# Minibinder variants against the GIY-YIG domain of UvrC

The surface this binder covers spans helices and strands of its target, combining leucines and aromatic rings with lysines and accessible backbone. The target is the GIY-YIG domain of UvrABC system protein C from Aquifex aeolicus, and the 83-residue minibinder meets it with helices 1 and 3.

Target sequence: EKPGVYLFKKGNRPIYIGKAKNLKKRLLQHLKASEYDSKERAIISNSDNLEWIVTRNEYEALVLEIDLIQQYKPRYNV

Starting binder: MSDSEKGIKVIELLLEARIEGADENSVAYKITKEAVEKFGEERTDELADKIFIKVFRDGGTENFTPEEMEFFELAVKVLEENQ

Predicted complex (target, then binder):
């Protein structure tokens, strides 16, 4: 169980940043989902790259998520 | 295991290895080792990343390049050999 942040990207630009207490479980949920809400569908359909950053704990993931959202102001994080 | 289940399992194993690591005896390690031998370390990472997002986006392999399909089929073959 590894916490961290994940980035859906278009080229080198993040368009959505999220965090998870269990990165593997969260990303697999997205992969196995049979239905998506309209926002999630838009994020995935507009992405051509997926990255993640493993952190030491959930607290670091929260801080990193905030920092990255502030830095990149991803379109879907508003 | 059906063909579609094998495909999902391959993606799960590769994601697991890249996030959590894999020991030398795991199927995920064997897949990675064979892929690196064929494509090189850097190209293997690139192919895996493209496969991940394409499966997320498309729900299948319809938009895989020939090289991405080679990687995916190699992974399925290793999975089958280690069931």

Nothing here is measured: the structures are predicted, and each outcome reflects how the prediction model scores that variant's interface. Every mutation is made in the binder, on the best design so far, called the template.

## 1. D49G

What happens when D49G removes an acidic side chain from helix 3?

The modelled interface improves greatly, and this variant becomes the template. Binder D49 has no stable partner, whereas G49 makes a backbone-to-backbone hydrogen bond with target L50. Glycine usually destabilizes a helix, but here the absence of a side chain probably lets helix 3 approach the target strand.

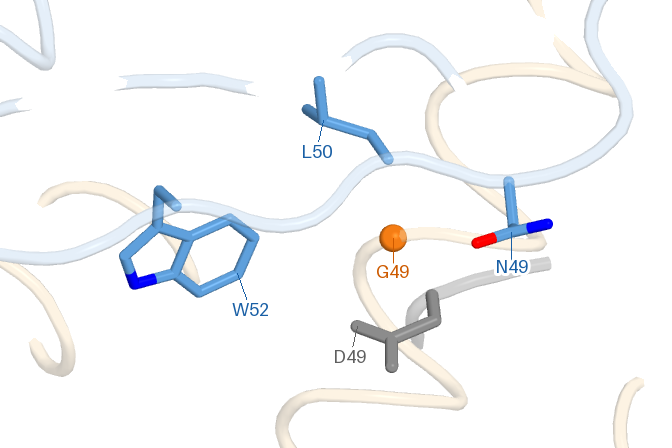
D49G is shown with the old side chain in gray, the new residue in orange, and target N49, L50 and W52 in blue. Only one of the repeated predictions is pictured each time, with dashes for its possible hydrogen bonds; the text goes by what most predictions agree on, which may be fewer bonds.

## 2. R57K

Does R57K, exchanging one positive residue for another in helix 3, matter?

It brings a predicted gain and is carried forward. Binder R57 touches target I44 and S45 and hydrogen-bonds to the backbone of S47. K57 gives up I44 but bonds to the backbones of both S45 and S47, suggesting that its compact amine suits these carbonyls. The bond from binder G49 disappears, so glycine's benefit may not rest on that bond alone.

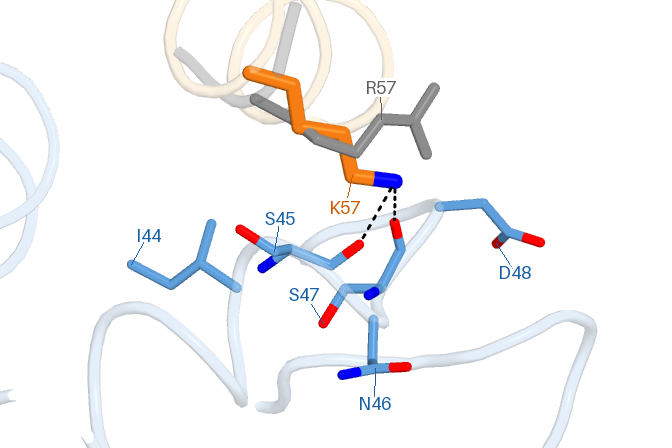
R57K is shown with target I44, S45, N46, S47 and D48.

## 3. I53F

How does an aromatic ring fare in helix 3, introduced by I53F?

The variant is far inferior by the score, so I53 stays. The isoleucine rests against target F8, S47, D48, N49 and L50, and phenylalanine keeps these neighbors while adding I44. Meanwhile, binder I8 and I11 lose target L31. The larger ring may shift the binder at the expense of helix 1.

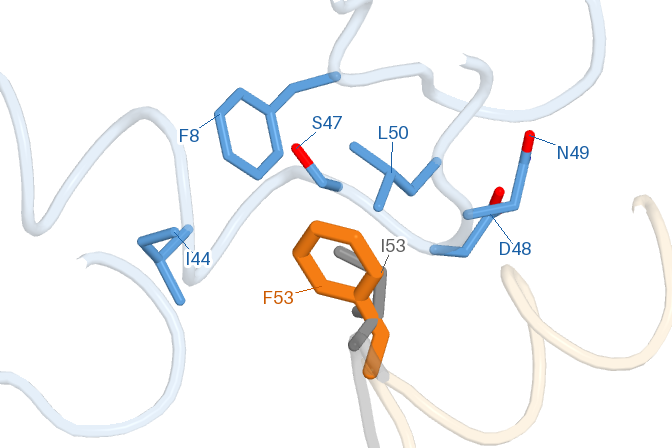
I53F appears among target F8, I44, S47, D48, N49 and L50.

## 4. D45V

What follows when D45V makes a charged position in helix 3 hydrophobic?

The calculation disfavors it, and the template is unchanged. Either residue touches target W52, but with valine, binder I8 and F56 lose target L31, and binder I53 loses target S47. New contacts elsewhere, including binder R18 against target W52, apparently do not compensate.

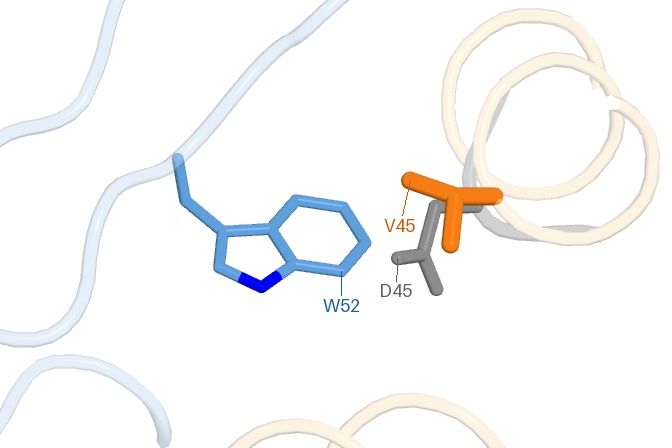
D45V is drawn beside target W52.

## 5. V55K+K57H

What is the effect of V55K+K57H, which moves a positive charge along helix 3?

There is a slight predicted loss, and neither mutation is kept. Binder K55 lies against target L31 as valine does. H57 touches target I44 but lacks lysine's hydrogen bonds to the S45 and S47 backbone. Those bonds are a plausible cost, although the mutations are not tested separately.

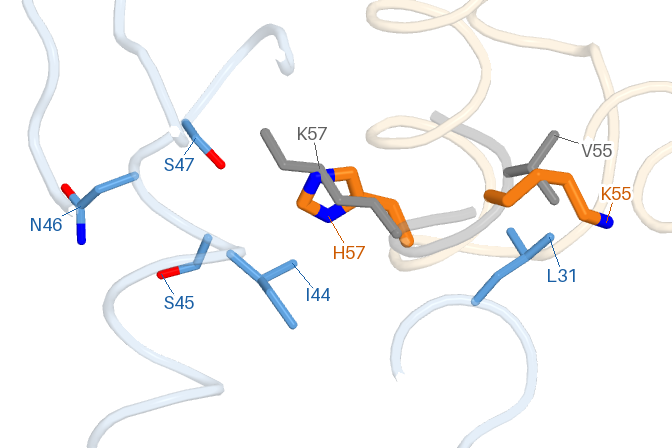
V55K+K57H is shown with target L31, I44, S45, N46 and S47.

## 6. E12M+D45I+F56V

How does E12M+D45I+F56V, which alters both contacting helices, compare with the template?

The modelled interface deteriorates sharply, and the set is dropped. In helix 1, M12 keeps target L28 and reaches K24, but cannot replace glutamate's salt bridge to target K32. In helix 3, I45 still touches target W52, while V56 retains target L31 and I44 and loses R41. The missing salt bridge may contribute, as may a branched residue at 45 resembling the earlier valine, but no single cause is isolated.

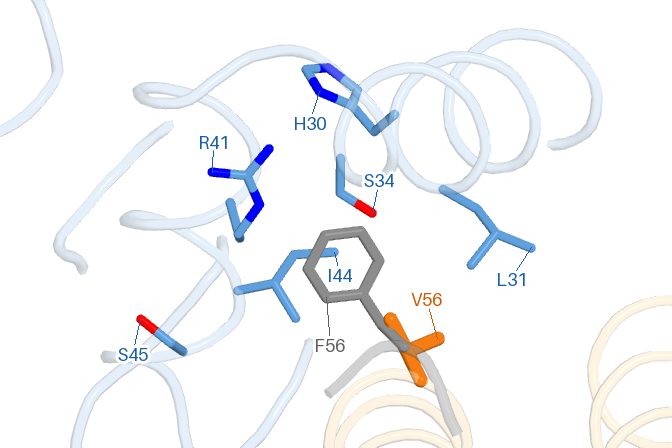
F56V is drawn with target H30, L31, S34, R41, I44 and S45.

## 7. I19V

What does trimming one carbon from helix 1 with I19V do?

The score is essentially unchanged, and the template keeps I19. Valine preserves the hydrophobic contacts with target L23, W52 and V54 while giving up K2 and K24. The hydrophobic group thus seems the more important, although a new contact between binder L15 and target K24 may offset the trimming.

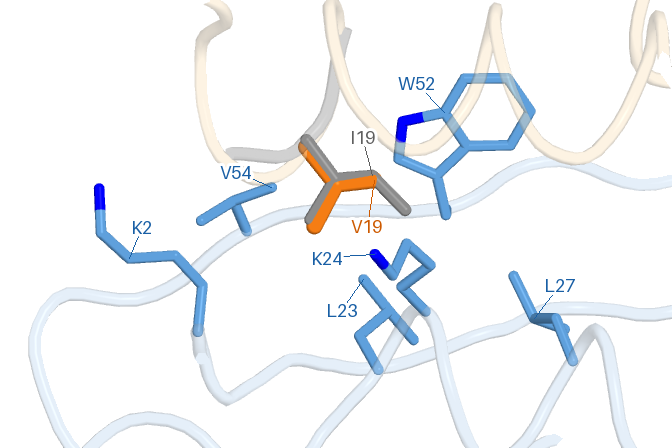
I19V appears with target K2, L23, K24, L27, W52 and V54.

## 8. E20W+I53M+K57Y

What results from E20W+I53M+K57Y, with tryptophan in helix 1 and methionine and tyrosine in helix 3?

The predicted loss is large, and the template stands. The model cannot place this binder reliably, so its new contacts are unknown. In the template, E20 forms a salt bridge with target K24, I53 fits against target F8 and its neighbors, and K57 bonds to target backbone. Disturbing all of these together plausibly removes too much support.

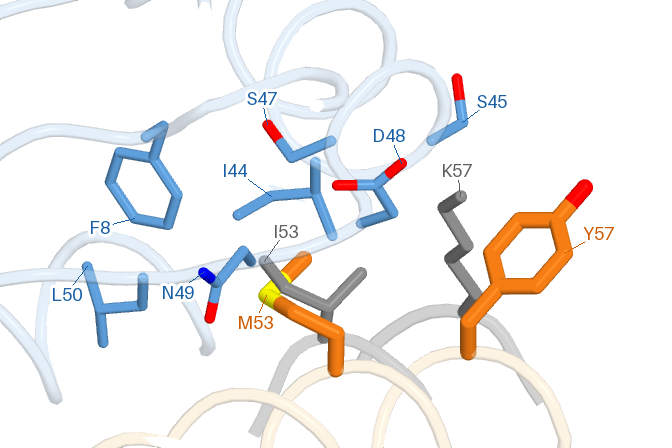
I53M and K57Y are shown near target F8, I44, S45 and S47 through L50.

## 9. L15M

How does L15M, a hydrophobic exchange of similar size in helix 1, turn out?

It is strongly disfavored by the calculation, and L15 remains. Methionine keeps leucine's contacts with target L27, L28 and W52 and adds K24. However, binder I8 and I11 leave target L31, and binder D45 leaves target W52. Leucine's branched shape may seat the helix better, though the contacts hardly explain the size of the loss.

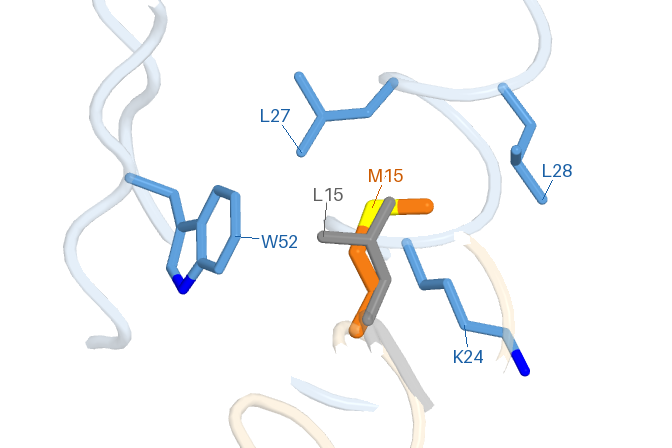
L15M is drawn among target K24, L27, L28 and W52.

## 10. R18M+D45R+A48L

What comes of R18M+D45R+A48L, with the first mutation in helix 1 and the others in helix 3?

This variant is slightly superior by the score and becomes the template. Binder R18 and A48 only graze target W52, whereas M18 and L48 settle against it. R45 keeps contact with that tryptophan and adds a hydrogen bond to its backbone, and the bond between binder G49 and target L50 returns. Enclosing the tryptophan more fully probably helps, but the credit belongs to the set.

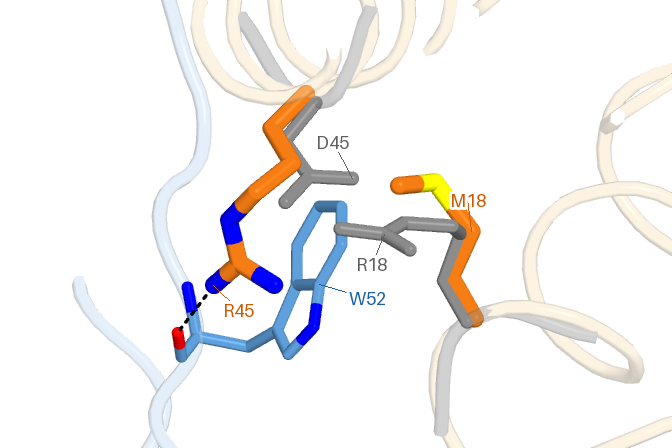
R18M and D45R are shown around target W52.

## 11. I19Y+K57D

How does the design respond to I19Y+K57D, a ring in helix 1 and a charge reversal in helix 3?

It is far inferior by the score, and both mutations are discarded. No dependable arrangement of the complex emerges, so any explanation rests on chemistry. Tyrosine may crowd the site formed by target L23, W52 and V54, and aspartate cannot donate lysine's hydrogen bonds to the target backbone.

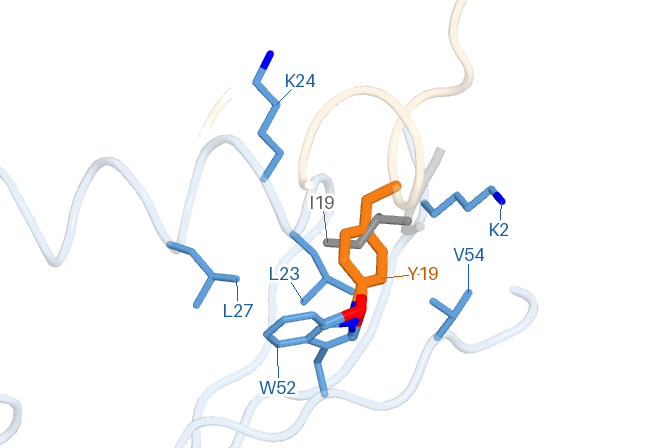
I19Y is shown with target K2, L23, K24, L27, W52 and V54.

## 12. I19W

What does I19W alone do at the same helix 1 position?

The modelled interface deteriorates greatly, so I19 is retained. Tryptophan keeps target L23, K24 and W52 and reaches L27, but loses K2 and V54. Binder L15 loses target L27 and W52, and the G49 backbone bond disappears. The bulky ring appears to displace its neighboring leucine.

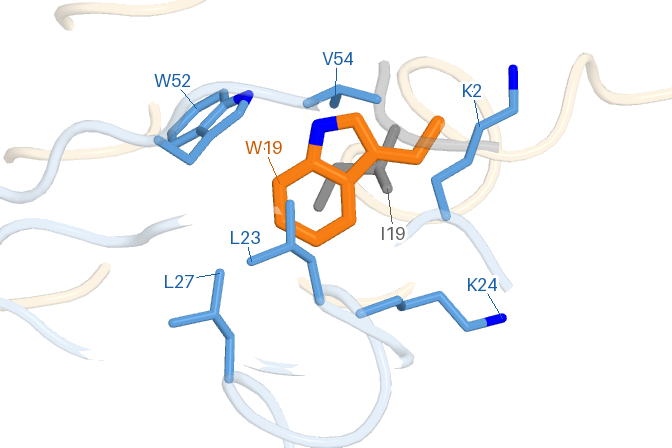
I19W is drawn beside target K2, L23, K24, L27, W52 and V54.

## 13. E20D+F56A

What happens when E20D+F56A shortens a side chain in each contacting helix?

A slight predicted gain makes this the template. Binder E20 sits near the like charge of target E1. D20 keeps the salt bridge to target K24 and hydrogen-bonds to the backbone of E1 and K2, perhaps also easing repulsion. A56 retains target I44 but loses L31 and R41, while binder I53 gains target L50 and binder K57 gains target I44. The ring at 56 is dispensable in this pairing, though either mutation could account for the gain.

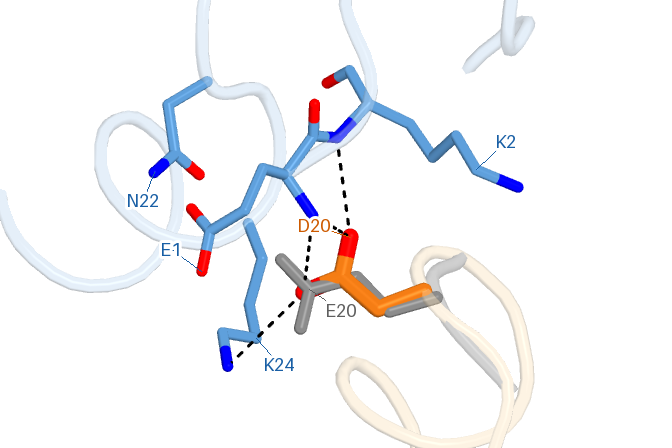
E20D appears with target E1, K2, N22 and K24.

## 14. V55I+A56T+K57R

What does V55I+A56T+K57R do by enlarging consecutive residues of helix 3?

The calculation shows no clear preference, and the template is kept. I55 touches target L31 as valine does, and T56 adds target Y36 to I44. R57 still lies against target I44 and S45 but lacks lysine's backbone bonds. The added packing and a new salt bridge from binder E16 to target K24 may balance that loss.

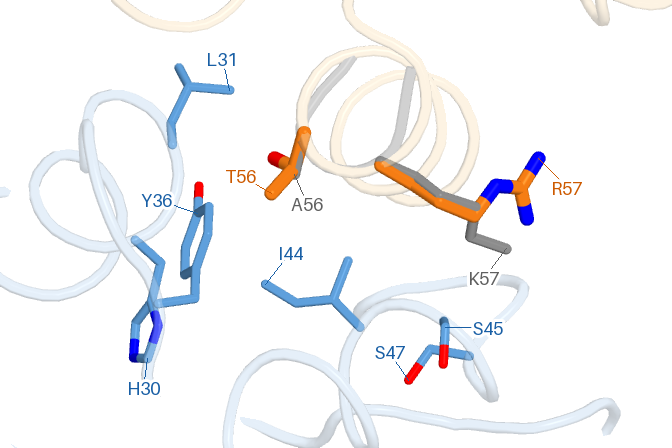
A56T and K57R are shown with target H30, L31, Y36, I44, S45 and S47.

## What the target wants from a binder

The best design overall is variant 13, which carries R18M+E20D+D45R+A48L+G49's original mutation D49G, together with F56A+R57K. It is far superior to the start by the score, and its interface is confidently predicted.

Final binder: MSDSEKGIKVIELLLEAMIDGADENSVAYKITKEAVEKFGEERTRELLGKIFIKVAKDGGTENFTPEEMEFFELAVKVLEENQ

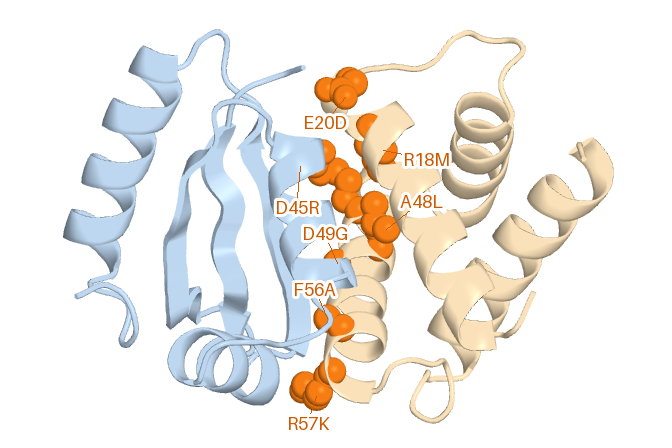
The final complex shows the target in pale blue and the binder in pale orange, with side chains that differ from the start as orange spheres.

On binder helix 1, the predictions favor leucine at 15 against target L27 and W52, and isoleucine or valine at 19 against target L23, W52 and V54. Acidic residues at 12 and 20 pair with target K32 and K24, although their value is never tested alone.

On helix 3, they favor glycine at 49 beside the backbone of target L50, isoleucine at 53 against target F8, and lysine at 57 to bond with the backbone of target S45 and S47. Binder M18, R45 and L48 together add a little around target W52, and position 56 can be small.

The calculation disfavors methionine at 15, tryptophan at 19, valine at 45 and phenylalanine at 53. A side chain that reaches a new target residue can still bring a predicted loss, apparently when it unseats contacts elsewhere along the binder.